Side-chain substitutions in a nanobody against flagellar protein FliT

Target, FliT from Paenibacillus: MSLSNNGKDWVAEWLMQLKDYYLEILKEPSFEAYERVSSHINKCYEELAIYSIGPEHKTELQEIQRYHHQLIDIIQFEQSQLRNKMDLLDRKQAANNQYQRYQASQESFFLDRKQ

Starting binder, a 126-residue nanobody: QVQLVESGGGLVQAGGSLRLSCAASGRTSSLRVVGWFRQAPGKEREIVGAIVWRSGKTYYADSVRGRVTISRDYAQNTVYLQMNSLKPEDTAVYYCAAAEFFDPRRYYEESEYDYWGQGTQVTVSS

Structure prediction before any mutation:
Amino acid sequence: MSLSNNGKDWVAEWLMQLKDYYLEILKEPSFEAYERVSSHINKCYEELAIYSIGPEHKTELQEIQRYHHQLIDIIQFEQSQLRNKMDLLDRKQAANNQYQRYQASQESFFLDRKQ
Amino acid sequence: QVQLVESGGGLVQAGGSLRLSCAASGRTSSLRVVGWFRQAPGKEREIVGAIVWRSGKTYYADSVRGRVTISRDYAQNTVYLQMNSLKPEDTAVYYCAAAEFFDPRRYYEESEYDYWGQGTQVTVSS
């Protein structure tokens, strides 16, 4: 019901959960693994934004930031590989003129307006 | 995804002790918190306490403080509720519940829990 005025218990809890979500994703990284927990990660960041994060948490925060960057690198690599694959398929299938196959697969296709 | 099965309920005399078990199966690596709730006849279901899955930190309702202990066996995916000095007003169906997200400010709210067991009856005779 009430928040701790100290704030330390809540900050430590949110950081621990946030780290655990990143570690879960990074065991077998993929966009689907991220999607399963993304709302929980966002909620942790929203709660952390309310509090002052004291210097006693510096090491853990740096660790979480490192995991975040690792995840971003993996997702960007997957996006790049998908884009290359789609470009190759488009060239091979240009003469076929299909409905393509496949723009159906939702978020695993990065069919944004830049593609 | 996650299934929870409570056991260990039964009839016990006032002043006695009882240990309930909650066995989790399925995708248990996603769990962050396990809570124990109870519902006495004619009353709303209420929190008894909760345990954070990874850290083992525990939270207890005021009505049971000092009389219950929640613990876990991480290897067996099982959470225990040890109840001592039982009173007739502890008579209730006891439920374990679990969630994939833990909000320490709202651990007592049923809406924070994703998975529920079917409950086990505890009856305390005078």

The site is a mostly helical surface of FliT, with aromatic residues (W10, W14, Y21, H40) among charged ones (E13, D20, E24, K43, E47). In the starting design, the binder's CDR3 covers the aromatics, CDR2 meets target M16 and D20, and CDR1 forms salt bridges with target E24. Numbering is sequential along each chain and follows no antibody scheme. All structures, and all judgments of whether binding rises, falls or holds, are computed rather than measured.

(1) R105Q, in CDR3, leaves predicted affinity about where it starts. The arginine rests against target W10 and forms a salt bridge with target E47. Glutamine cannot keep that charge pairing, but the variant has no reliable modelled pose, so its contacts are unknown. The starting design stays.

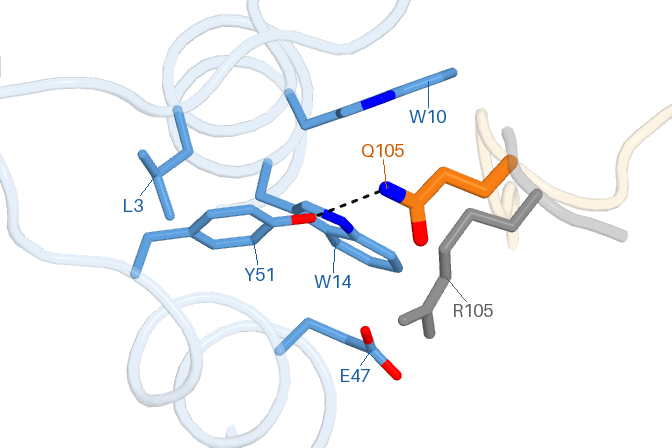
R105Q near target L3, W10, W14, E47 and Y51, with the old side chain gray, the new one orange and target residues blue. Here and below, any dashes link polar atoms that lie close in one sampled model; the text follows the consensus of the predictions, so the two can differ.

(2) The E100Y variant, in CDR3, is predicted to bind the target worse. E100 hydrogen-bonds to target Y21 through its backbone, which tyrosine could also do. The variant cannot be placed with confidence, so a poor fit for the large ring is only an inference. E100 is retained.

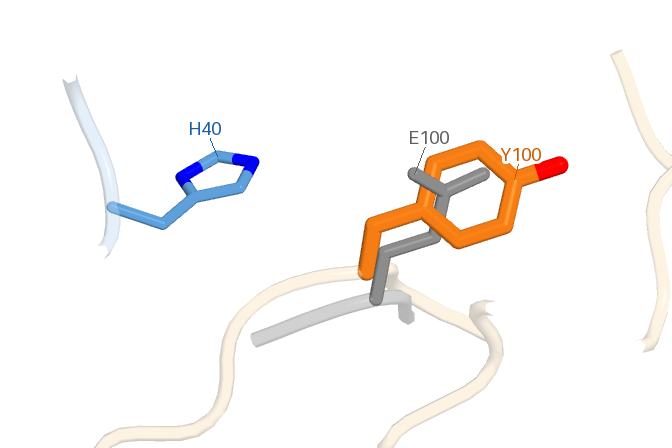
E100Y beside target H40.

(3) In predicted binding, the D103W variant is improved. At this CDR3 position, aspartate contacts target W14, while tryptophan lies against both W14 and E47. Binder Y59 also gains contact with target W10, and binder F101 with target Q17. The broad ring plausibly covers more surface while removing a negative charge near target E47. This becomes the best design so far.

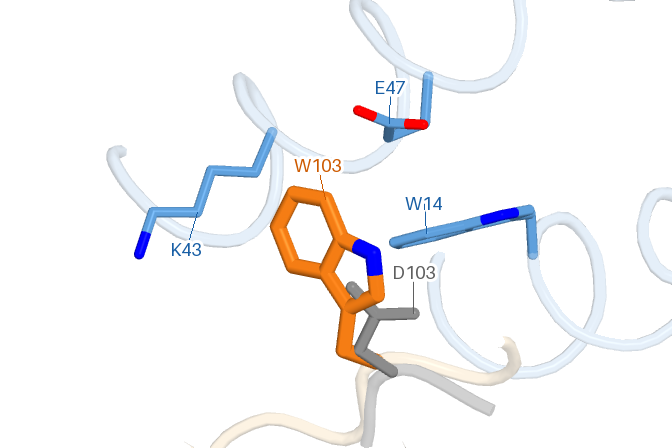
D103W with target W14, K43 and E47.

(4) In the model, V52R appears to boost binding. The CDR2 valine only grazes target E13, whereas arginine forms a salt bridge with it, hydrogen-bonds to its backbone and lies along target M16. Binder Y59 shifts from target W10 to E13, and binder S55 and F102 lose their packing against target M16 and E13, respectively. A long cation suits this acidic patch, although the gain could also come from removing the branched valine. V52R is carried forward.

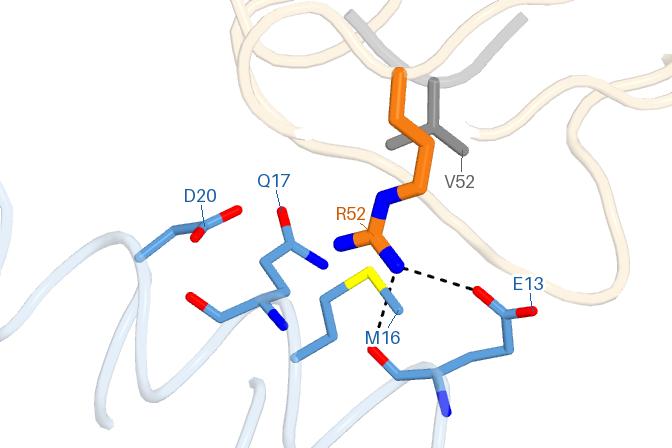
V52R with target E13, M16, Q17 and D20.

(5) F101L sharply lowers predicted affinity. The CDR3 phenylalanine nests among target W14, Q17, Y21, H40, K43 and C44, and the leucine variant yields no dependable pose. Hydrophobicity alone seems insufficient in this aromatic pocket, and F101 stays.

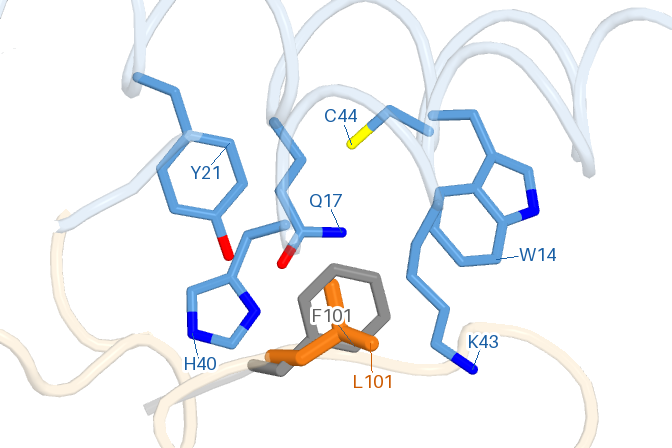
F101L among target W14, Q17, Y21, H40, K43 and C44.

(6) The F101S variant is expected to bind far worse than the best design so far. Its placement is uncertain, but a small polar serine would presumably leave the same pocket mostly empty. Both replacements point to a need for a large, flat ring, so phenylalanine is kept.

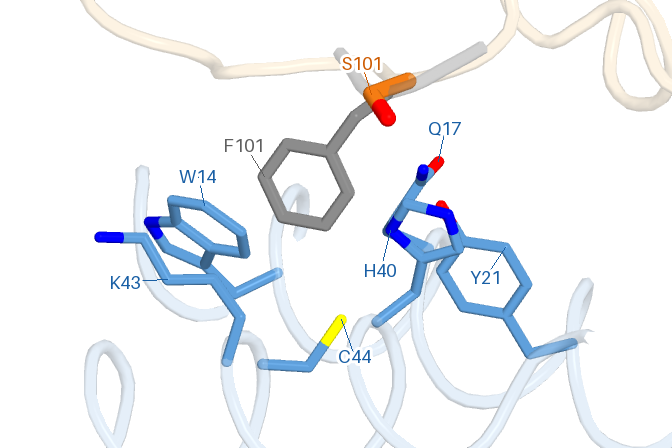
F101S among target W14, Q17, Y21, H40, K43 and C44.

(7) With Y59H in CDR2 and F102S in CDR3, modelled binding is severely impaired. Binder Y59 lies against and hydrogen-bonds to target E13, while the backbone of binder F102 bonds to target Q17. The variant has no trustworthy pose. Smaller side chains could weaken those contacts or the loops' shape, but neither substitution can be singled out. Both are dropped.

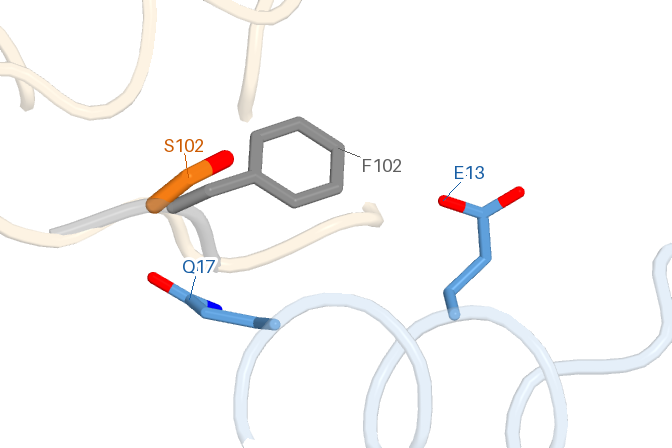
F102S with target E13 and Q17.

(8) R52D with R105W appears, by computation, to compromise binding greatly. Binder R52 pairs with target E13, and binder R105 now contacts target W10 and hydrogen-bonds to target Y51. The new contacts cannot be established. Aspartate may be repelled by target E13, and tryptophan may crowd its neighbours, but their effects are not separated. Neither is kept.

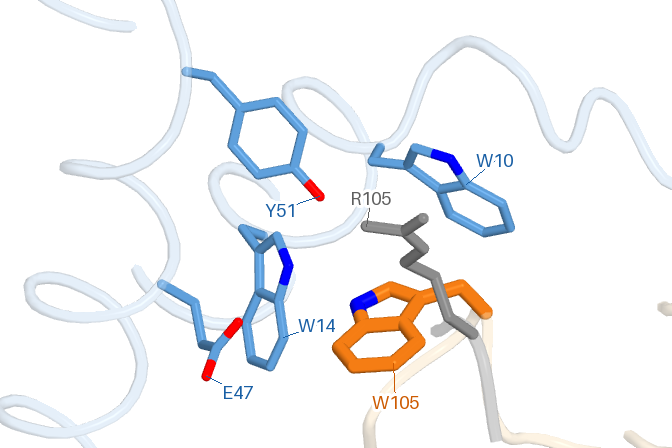
R105W, with the variant laid onto the earlier design's pose, near target W10, W14, E47 and Y51.

(9) S29Y keeps predicted affinity about the same. The CDR1 serine hardly reaches target E24, whereas tyrosine rests against it. This added contact seems to contribute little, and the substitution is not adopted.

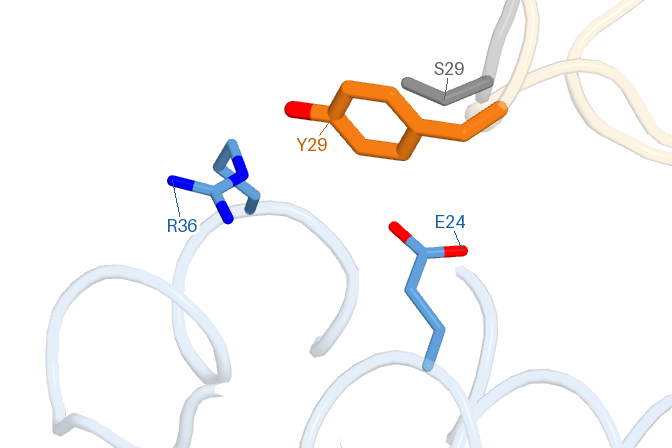
S29Y with target E24 and R36.

(10) The Y108F variant is predicted to bind about equally well. Neither ring at this CDR3 position holds a steady contact with the target, which suggests that the hydroxyl is dispensable. Elsewhere, binder R54 replaces binder R32 in a salt bridge with target E24, and binder R105 loses its hydrogen bond to target Y51. Y108 stays.

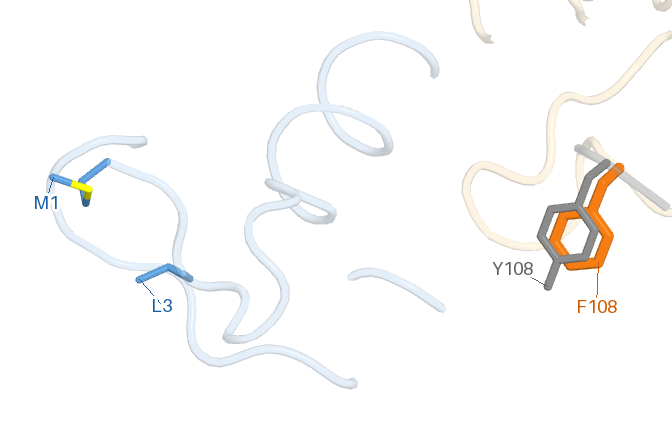
Y108F with target M1 and L3.

(11) Computed binding of the R105Q variant, now built on D103W and V52R, is improved. Arginine and glutamine both contact target W10 and hydrogen-bond to target Y51, so these contacts do not explain the gain. In the starting design, where the same substitution is neutral, arginine has a salt bridge with target E47. That bridge is absent here, so an uncharged side chain may now fit better. R105Q is carried forward.

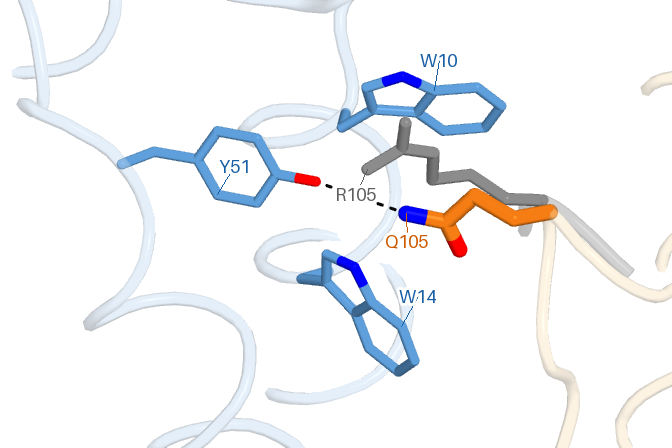
R105Q with target W10, W14 and Y51.

(12) K57Y appears to weaken modelled binding. The CDR2 lysine forms a salt bridge with target E13, while tyrosine finds no lasting contact. The lost charge pair is the likely cause, and K57 is retained.

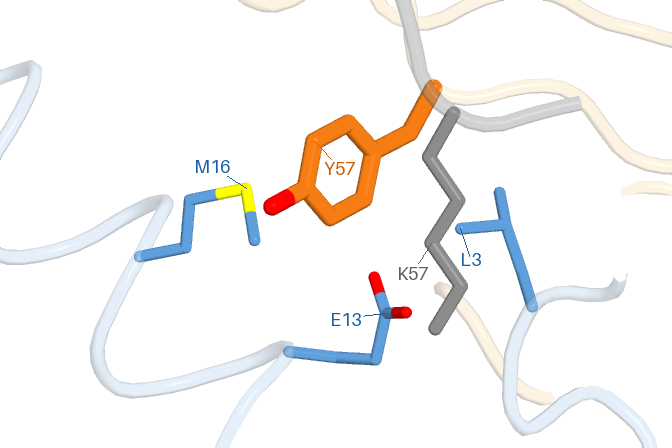
K57Y with target L3, E13 and M16.

(13) P104L lowers predicted affinity by a large margin. Like the CDR3 proline, leucine touches target W10, E13 and W14. Binder Q105 gains a hydrogen bond to target W14, and binder Y59 loses its packing against target E13. These modest shifts hardly account for the loss, so proline's rigid ring may matter for holding the loop in shape. P104 stays.

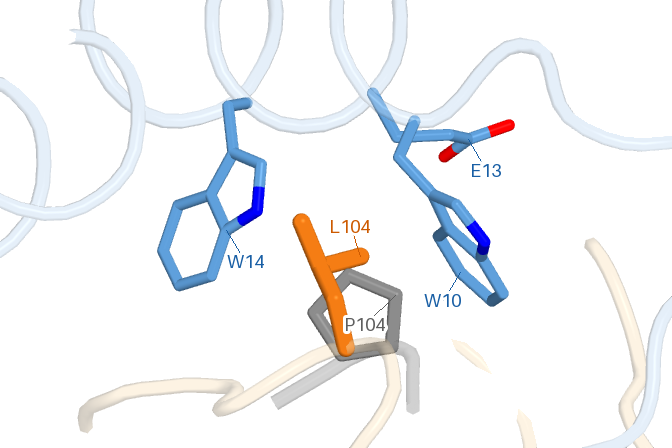
P104L with target W10, E13 and W14.

(14) The R52A variant is expected to bind about as well as the best design so far. Alanine gives up the arginine's bonds to target E13 and its contact with target M16, and merely brushes E13. Binder S55 regains target M16, binder Y59 returns from target E13 to W10, and binder Q105 bonds to target W14, while binder F101 loses target C44. Either these shifts compensate, or the benefit of V52R owes more to removing valine than to adding charge. R52 is kept.

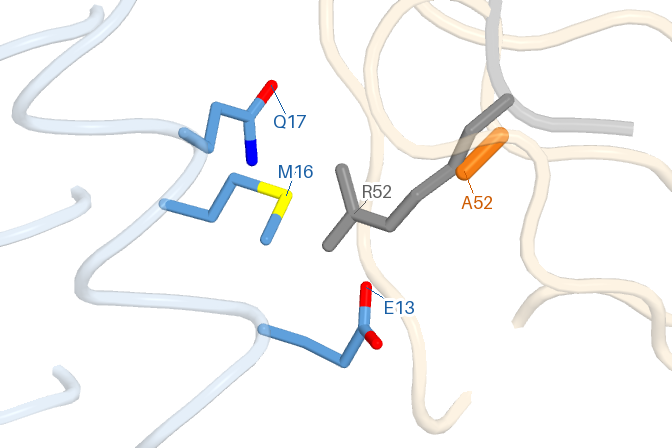
R52A with target E13, M16 and Q17.

(15) For the E112K variant, predicted binding is improved. Neither side chain at this CDR3 position touches the target consistently, so direct contacts offer no explanation. Reversing the charge may favor longer-range attraction to the site's acidic residues, or may alter the loop's conformation. E112K joins the best design so far.

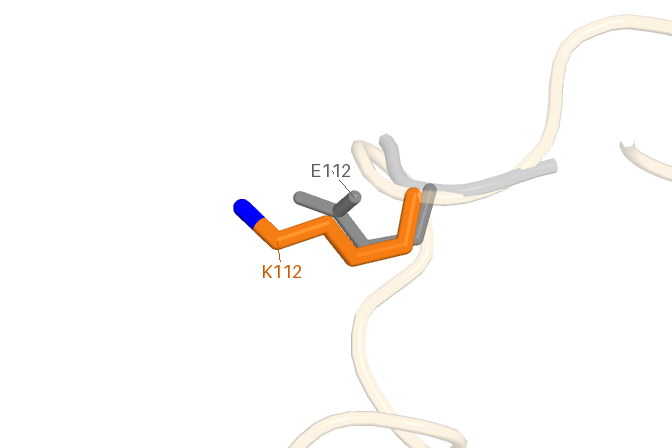
E112K, with no target residue close enough to be drawn.

(16) Together, R32Y and E100P appear to boost computed binding. In CDR1, R32 contacts target Y21, whereas tyrosine spreads across target Q17, D20 and Y21 and hydrogen-bonds to D20. In CDR3, proline preserves the backbone bond to target Y21 and adds contact with target H40. Binder R52 gains a hydrogen bond to target Q17, binder K57 reaches target M16 and binder W103 reaches target K43, while binder F101 loses target Q17. A compact proline may fit at position 100 where tyrosine does not, but neither substitution is tested alone. Both are carried forward.

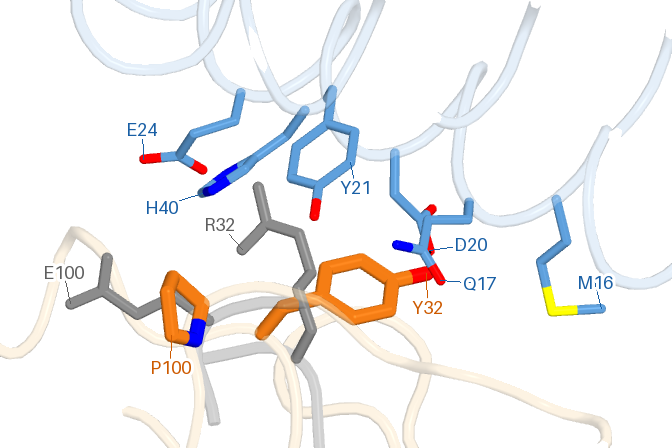
R32Y and E100P with target M16, Q17, D20, Y21, E24 and H40.

(17) Y107F leaves predicted affinity essentially unchanged. This CDR3 residue makes no persistent target contact with or without its hydroxyl, which fits the neutral result. Y107 stays.

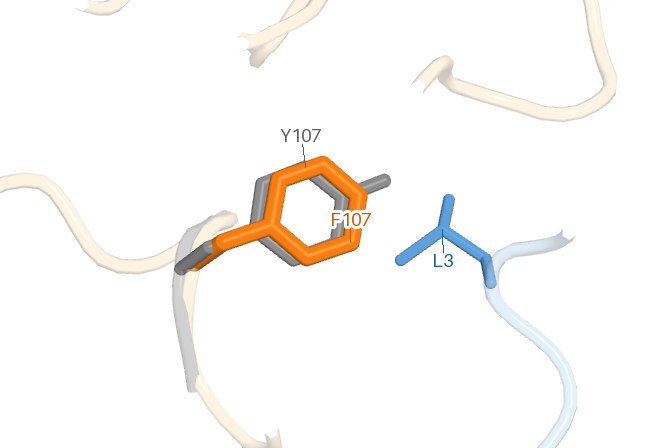
Y107F near target L3.

(18) The variant combining R54G and Y107F is predicted to bind about equally well. In CDR2, R54 forms a salt bridge with target E24 but also sits near the positive target K27. Glycine has neither interaction and scarcely meets target D20, while binder S55 gains contact with target M16. Binder position 107 still lacks a steady contact. Lost attraction and relieved repulsion may cancel, and neither substitution is adopted.

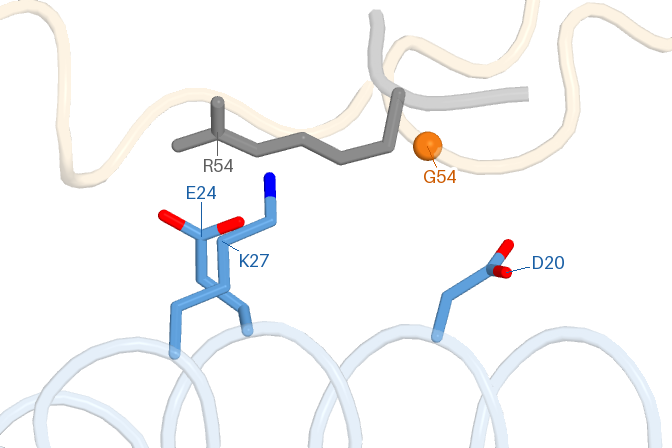
R54G with target D20, E24 and K27.

The best design overall carries R32Y, V52R, E100P, D103W, R105Q and E112K. It is predicted to bind far better than the starting design, and its interface is modelled with confidence.

Final sequence: QVQLVESGGGLVQAGGSLRLSCAASGRTSSLYVVGWFRQAPGKEREIVGAIRWRSGKTYYADSVRGRVTISRDYAQNTVYLQMNSLKPEDTAVYYCAAAPFFWPQRYYEESKYDYWGQGTQVTVSS

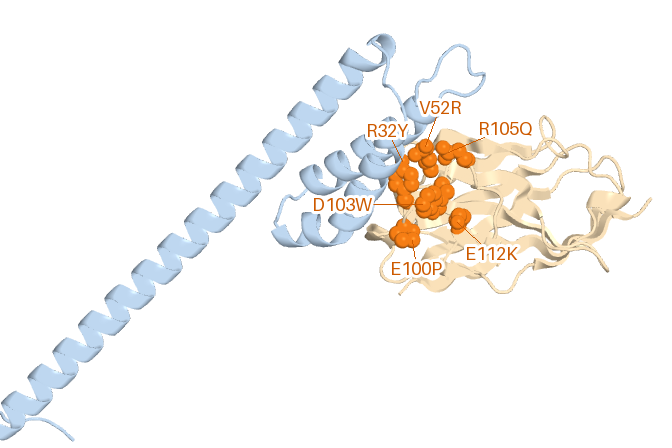
The whole final complex, with the target pale blue, the binder pale orange and side chains that differ from the start as orange spheres.

Against this face of FliT, the predictions favor a CDR3 that sets rings against the target's aromatics. It has phenylalanine at 101 in the pocket lined by target W14, Y21 and H40, tryptophan at 103 over target W14, K43 and E47, and proline at 104 against target W10 and W14. In this setting, neutral glutamine is preferred at binder 105, as are tyrosine at 32 and proline at 100 as a pair. Near target E13, the predictions favor lysine at binder 57, while arginine and alanine serve about equally at 52. Lysine at binder 112 helps without a steady contact.

The predictions disfavor shrinking binder F101, placing leucine at 104, and placing tyrosine at 57 or 100. They also disfavor Y59H with F102S, and R52D with R105W, each tested only as a pair. The substitutions tried at binder 29, 54, 107 and 108 make little predicted difference.